Interviewer: One phenylalanine, on a strand near the end of our target, is ringed by binder side chains. The target is a cystatin domain-containing protein: MKAQKYCYYLFLLTLLILPIYATDFGGKPGVRGKHGWKPIKNIKDPYVKGIADFALFESNKRLHFNLLFEGVLRGQTRSSNGTYFRLVVAAKNGAHIRNYRTVVFEQPWADLRKLVYLIAFKKH

The starting minibinder is: QLLEASDDPKEREAAIKAYIKYRLRKAGVKGVDDLEIIPVVIPGITPSQFAELIGMDEFQEEARQVLAEEEEEEEEEEQ

Predicted complex (target, then binder):
Amino acid sequence: MKAQKYCYYLFLLTLLILPIYATDFGGKPGVRGKHGWKPIKNIKDPYVKGIADFALFESNKRLHFNLLFEGVLRGQTRSSNGTYFRLVVAAKNGAHIRNYRTVVFEQPWADLRKLVYLIAFKKH
Amino acid sequence: QLLEASDDPKEREAAIKAYIKYRLRKAGVKGVDDLEIIPVVIPGITPSQFAELIGMDEFQEEARQVLAEEEEEEEEEEQ
Repeated sequence: MKAQKYCYYLFLLTLLILPIYATDFGGKPGVRGKHGWKPIKNIKDPYVKGIADFALFESNKRLHFNLLFEGVLRGQTRSSNGTYFRLVVAAKNGAHIRNYRTVVFEQPWADLRKLVYLIAFKKH
Repeated sequence: QLLEASDDPKEREAAIKAYIKYRLRKAGVKGVDDLEIIPVVIPGITPSQFAELIGMDEFQEEARQVLAEEEEEEEEEEQ
């Protein structure tokens, strides 16, 4: 009950203060937009679709969703001991198509691929 | 030991939703209380990792677009 308030407060306080110390989330509110993230030139690349399919498959498995791939609208990559893919994926959920923002991390040499997040917005 | 406050996946998810809404309100997005966030967050992500990997400018654009759809429909009906 009251622990939820402290979680919000600590989380928000941490995010507001940590930029000063620049230790674990990138440290600085970004003037460095170009740093590390490169746009994907060929958004129709079958490899990129494979990443999107993985993100939807993992989401469906964990949350019992039935998201059906519709397309990759755009995305970026970032190299950091592996590759982060940050994509906007259109997927169908029942009668509704939504844009899901997702990040997938992979290290091909270690056979590692991990969904970091998949998020969409909806109006009440 | 210092990490216990973020072990519960539901609490972590709620904190991430609250963070996104806070950032949207600070950016001047109106009607954020009407915004529902549909998250799929895999265990193991920290708030700082999440903040590092998101694109808030794109989140703001998407949120404004979603919230504005109802207002545009009302304006069209006024025609």

Designer: That is the target's Phe121. A binder strand pairs with that target strand, and binder helices pack around it. All structures and binding effects here are computed from modelled interfaces, not measured.

Interviewer: Would L35H+E58V bind more weakly than the start, or more strongly?

Designer: Far more weakly, the predictions say. The binder's Leu35, on its strand, rests against the target's Phe121, and its third-helix Glu58 forms a salt bridge with target Arg101. The variant has no reliable placement, so contacts cannot apportion blame.

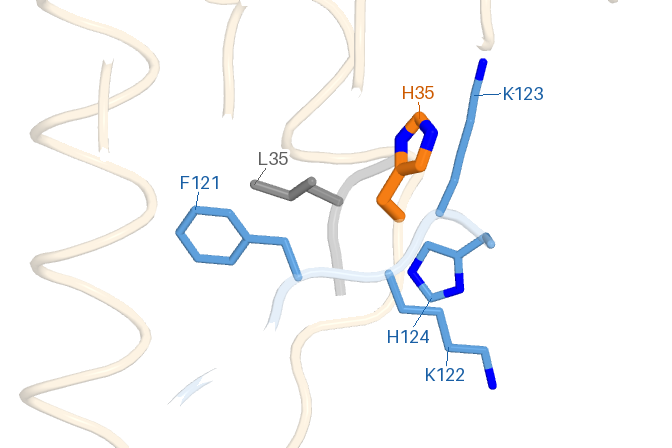
L35H overlaid on the earlier pose near target Phe121, with the old side chain gray, the new orange and target residues blue. Each close-up shows one of several predicted models, with close polar atoms joined by dashes; some don't hold up in repeat predictions, and the text doesn't count them.

Interviewer: Could V40D+I54N cost the binder some grip?

Designer: Yes, the predicted grip loosens greatly. Our strand's Val40 nestles among the target's Ser59, Leu63 and Leu118, while our loop residue Ile54 meets its Arg86 and Tyr117. Burying a charge at 40 may be costly, but no trustworthy pose emerges to check.

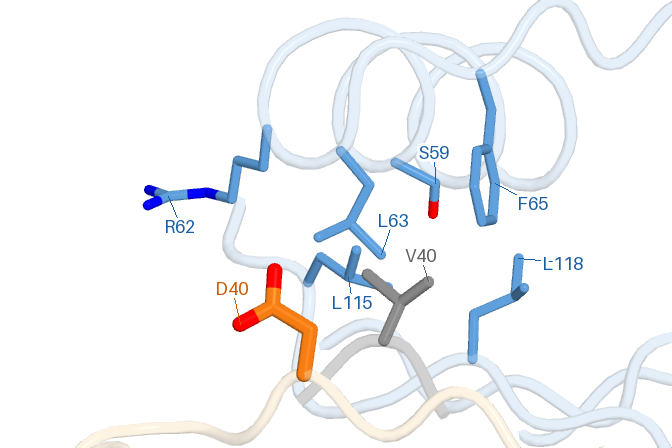
V40D overlaid on the earlier pose near target Ser59, Leu63 and Leu118.

Interviewer: Any binding benefit from L35R+E62R?

Designer: None, it's a large predicted liability. Our Leu35 and third-helix Glu62 both touch target Phe121, and Glu62 pairs with target Arg101. An arginine there plausibly repels that partner, though the new arrangement is uncertain.

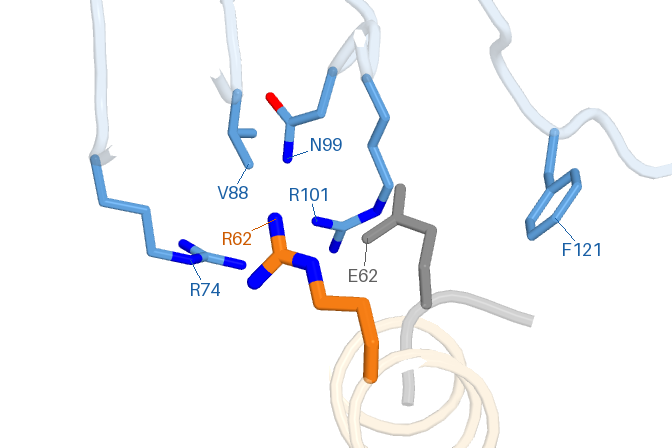
E62R overlaid on the earlier pose near target Arg101 and Phe121.

Interviewer: Before I order L35I+I42D+S48E+V66A, does it hurt binding?

Designer: Yes, predicted binding suffers. Our Ile35 keeps target Phe121, and position 48 makes no lasting contact either way. Loop position 42 trades the target's Leu115 for a salt bridge to its Lys114 and a backbone hydrogen bond to its Val116. But shrinking our third-helix Val66 gives up target Lys122 and Lys123, and our Val40 stops packing against target Leu118. The lost packing may outweigh the new bonds.

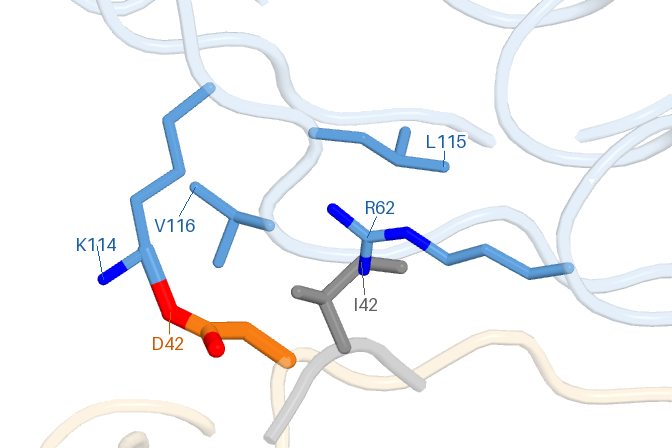
I42D beside target Lys114, Leu115 and Val116.

Interviewer: Would E58D alone bind more weakly or more strongly?

Designer: Probably neither; the predictions are roughly equal. The shorter acid loses its salt bridge to target Arg101 and only grazes it, while our Glu36 gains one to target Lys122, perhaps compensating. The start remains the current lead.

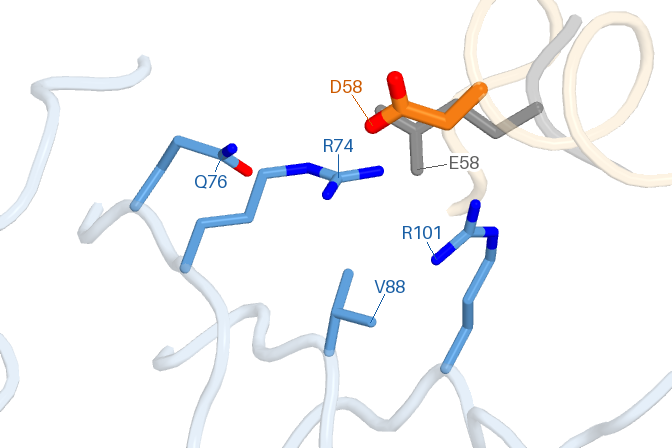
E58D beside target Gln76 and Arg101.

Interviewer: Could Y19I+L35S+I37L+E70H loosen the grip?

Designer: Yes, the modelled grip weakens sharply. Our first-helix Tyr19 lies against the target's Phe11 and Leu15, our Leu35 and Ile37 against its Phe121, and our Glu70 pairs with its Lys123. Without a dependable pose, I can't say which swap matters.

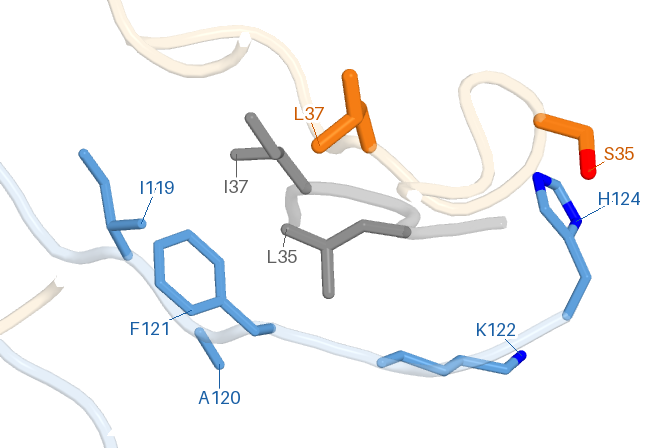
I37L and L35S overlaid on the earlier pose near target Ile119 and Phe121.

Interviewer: Any benefit from D33F+V40W+L53S+F59E?

Designer: None, the expected loss is large. Our loop residue Asp33 only brushes the target, but Val40 has close neighbours that tryptophan may crowd. Our second-helix Leu53 covers target Trp37, Tyr84 and Val103, and our third-helix Phe59 covers target Arg101, Ile119 and Phe121. Polar replacements probably suit these largely greasy patches poorly, although the variant's position is unresolved.

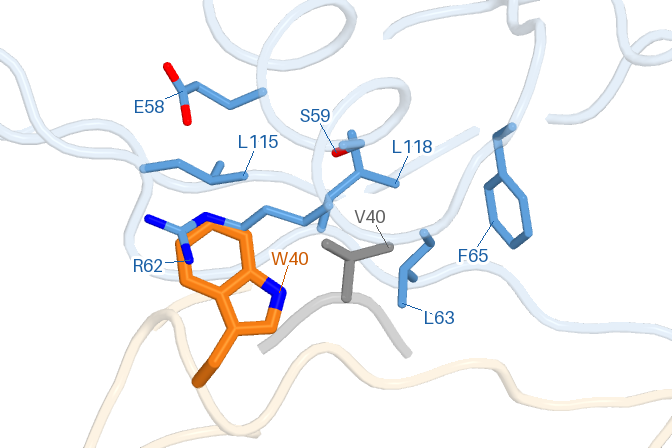
V40W overlaid on the earlier pose near target Ser59, Leu63 and Leu118.

Interviewer: Before E11Y+D33E+I38Y+F59Y goes on the order sheet, does it hurt?

Designer: Yes, computed binding suffers badly. Our Glu11 and Asp33 hardly reach the target, whereas our strand's Ile38 sits among its Phe65, Arg98, Ala120 and Lys122. Tyrosine might be too bulky there, or bury a hydroxyl at 59, but there is no convincing complex to inspect.

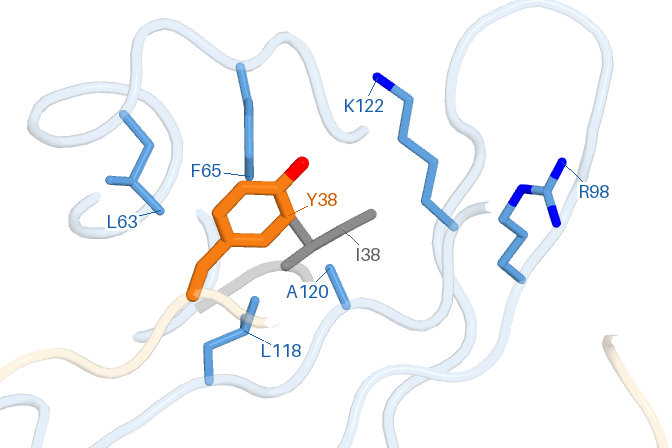
I38Y beside target Phe65, Arg98, Ala120 and Lys122.

Interviewer: Would I54A+E58D be weaker than the current lead, or stronger?

Designer: Stronger, by prediction, and both swaps carry forward. Our Ala54 only skims target Arg86 and Tyr117, which Ile54 engages, and our Asp58 pairs with target Arg74 instead of Arg101. Our Pro39 gains target Leu63 and Phe65, while our Val40 trades target Leu63 and Leu118 for Ile119. Since E58D alone is neutral, I54A seems to tip the balance, perhaps by letting the loop resettle.

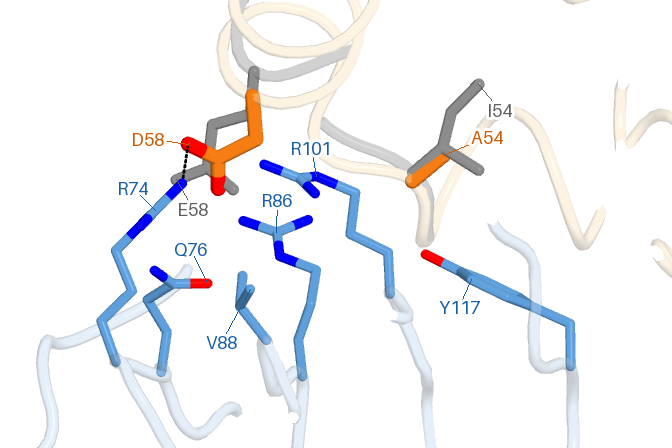
E58D and I54A beside target Arg74, Arg86, Arg101 and Tyr117.

Interviewer: Could P39W+L53K+F59M+V66E cost this new lead some grip?

Designer: Yes, a great deal of predicted grip. The swaps replace our Pro39 against target Leu63 and Phe65, our Leu53 against target Trp37 and Tyr84, and our Phe59 and Val66 around target Phe121. Putting charges at packing positions may be responsible, but the new contacts can't be trusted.

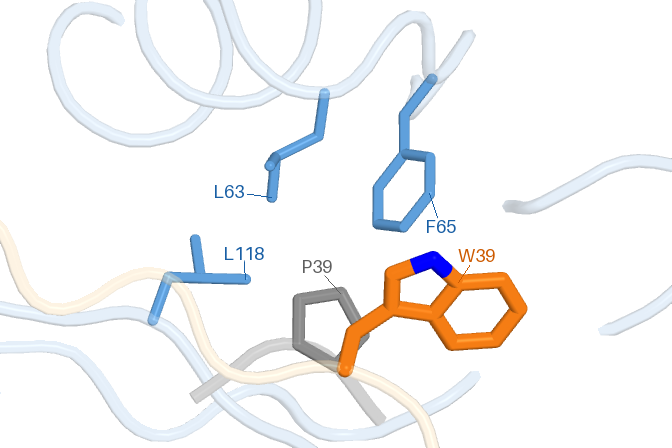
P39W overlaid on the earlier pose near target Leu63 and Phe65.

Interviewer: Any gain from I38V+L53F+A63Q+E77M?

Designer: None, it's a severe liability in the predictions. This step trims our Ile38 beside target Ala120 and enlarges our Leu53 and Ala63, which face target Trp37 and Phe121 respectively. Our Glu77 has no stable partner. Crowding is possible, though no clear binding mode emerges.

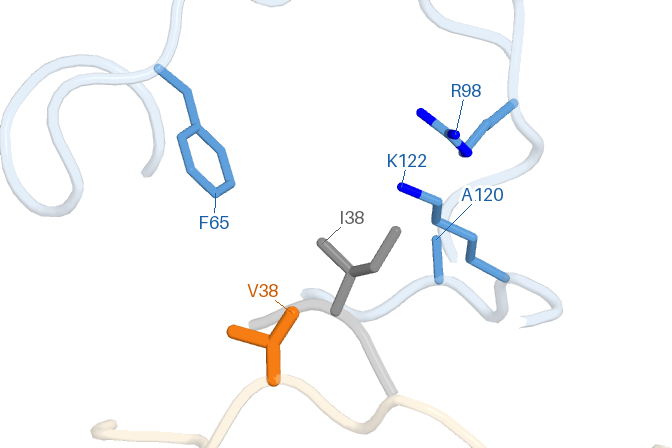
I38V overlaid on the earlier pose near target Arg98, Ala120 and Lys122.

Interviewer: Before I order F59E by itself, does it hurt binding?

Designer: Yes, binding is expected to suffer. Our Phe59 spans the target's Arg101, Tyr117, Ile119 and Phe121. Glutamate gains a salt bridge to that arginine but loses the tyrosine and isoleucine, suggesting that the ring's broad nonpolar cover is worth more than a charge pair.

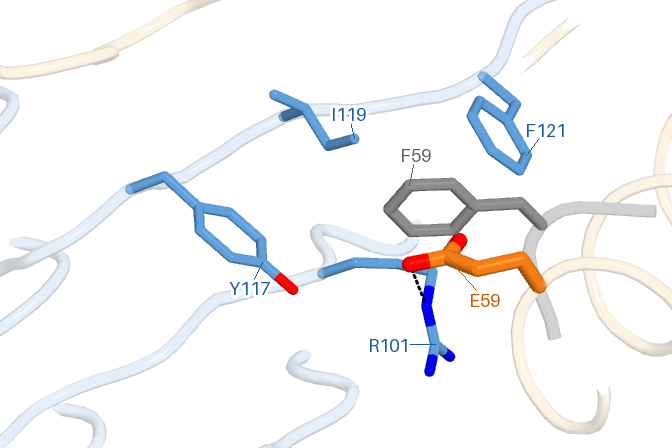
F59E beside target Arg101, Tyr117, Ile119 and Phe121.

Interviewer: Would A63Y bind more weakly or more strongly?

Designer: Much more weakly, as modelled. Both side chains touch target Phe121 from our third helix, but with tyrosine our Asp58 loses target Arg74, our Phe59 loses target Tyr117, and our Val66 loses target Lys122. I infer that the bulk wedges the helix away.

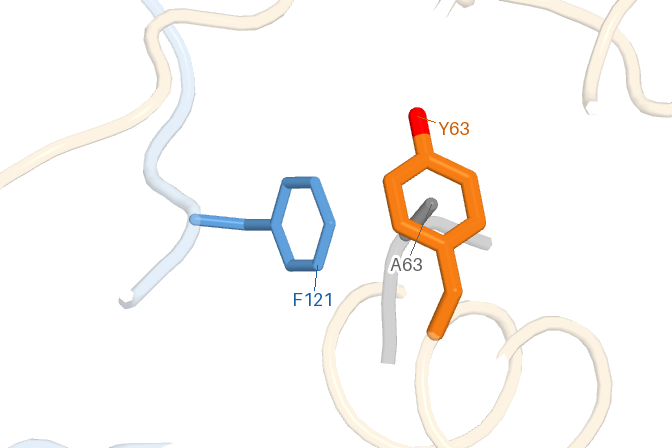
A63Y beside target Phe121.

Interviewer: Could G55D cost some grip?

Designer: No, the predicted grip tightens, making this the current lead. Our loop's Gly55 scarcely reaches target Arg86, whereas aspartate rests against it. Our Asp58 also gains a salt bridge to target Arg101, and our Phe50 meets target Ile119. Another acid probably suits this arginine-rich patch.

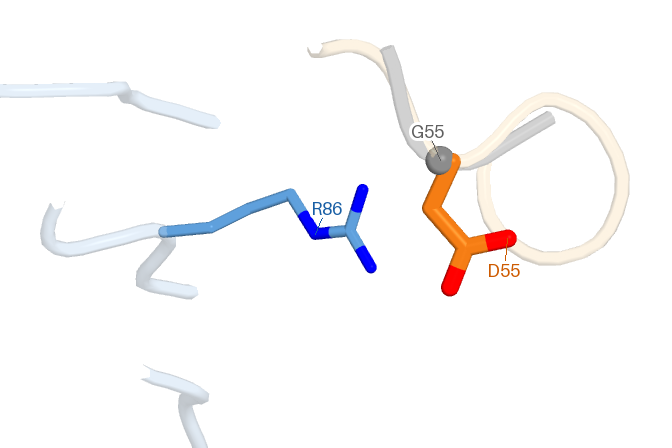
G55D beside target Arg86, with the old binder overlaid on the new pose.

Interviewer: Any benefit from E36D+P39V+I42P+E70M?

Designer: Yes, a predicted benefit, and all four carry forward. On our strand, Asp36 keeps target Lys122 and adds a hydrogen bond to target His124, while Val39 meets target Ile119 where proline makes only glancing contacts. Our Pro42 keeps target Leu115 and trades target Val116, backbone bond included, for Arg62. Our Met70 still touches target Lys123, without the salt bridge, and our Glu52 gains one with target Arg78. No single swap can claim the credit.

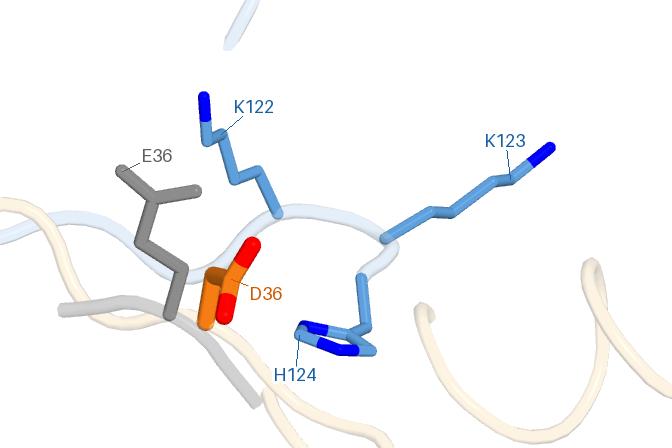
E36D beside target Lys122, Lys123 and His124.

Interviewer: Before I add I38E to the order, does it hurt?

Designer: Yes, modelled binding suffers. Glutamate keeps the backbone bond to target Ala120 and forms a salt bridge with target Lys122, but loses packing against target Leu63 and Ala120. Our Asp36 also loses its hydrogen bond to target His124. Again, a charge pair seems a poor substitute for nonpolar contact.

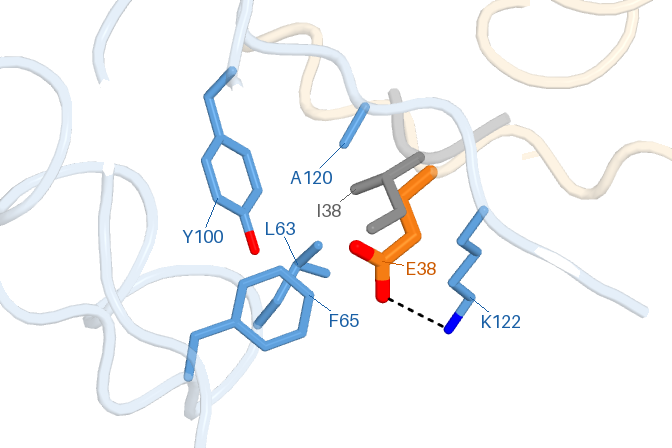
I38E beside target Leu63, Phe65, Ala120 and Lys122.

Interviewer: Would P42V+A63L be weaker than the current lead, or stronger?

Designer: Far weaker, by prediction. Our Val42 drops target Arg62 and restores the backbone bond to target Val116, but our Leu63 loses alanine's contact with target Phe121. Our Ile38 and Val40 lose some packing too. Bulk at 63 is the likelier cause, given A63Y, though this step doesn't isolate it.

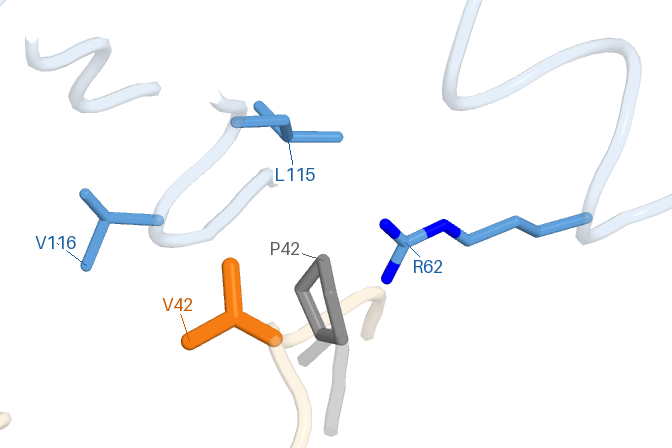
P42V beside target Arg62, Leu115 and Val116.

Interviewer: Which design comes out best overall?

Designer: The one carrying E36D+P39V+I42P+I54A+G55D+E58D+E70M, predicted to bind far better than the start: QLLEASDDPKEREAAIKAYIKYRLRKAGVKGVDDLDIIVVVPPGITPSQFAELADMDDFQEEARQVLAEMEEEEEEEEQ

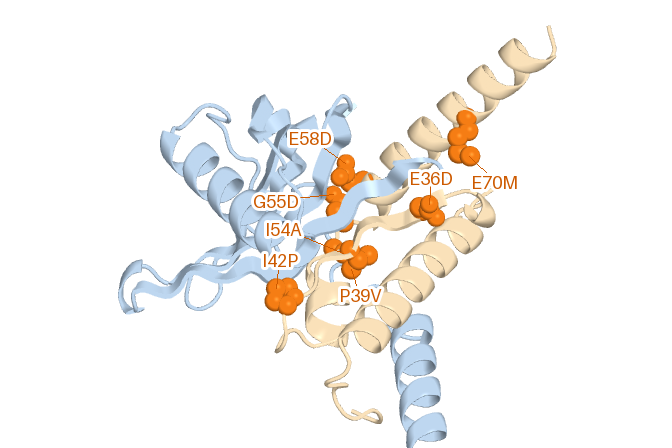
The final complex, with the target pale blue, the binder pale orange and side chains that differ from the start as orange spheres.

Interviewer: So what does this target want from a binder?

Designer: The predictions favor a strand paired with the backbone of the target's Leu118, Ala120, Lys122 and His124, carrying nonpolar side chains like our Ile38 and Val40. Around target Phe121, they favor an aromatic ring at binder position 59 and a small alanine at 63. Our Leu35, Val40, Leu53 and Val66 look worth keeping, though that evidence comes only from combined swaps.

They also favor acids at binder positions 52, 55, 58 and 62, facing the target's Arg78, Arg86, Arg74 and Arg101, with a small side chain at our position 54. Of those acids, Asp55 has the most direct support. They argue against adding bulk at binder position 63, and against giving up packing at 38 or 59 to gain a salt bridge.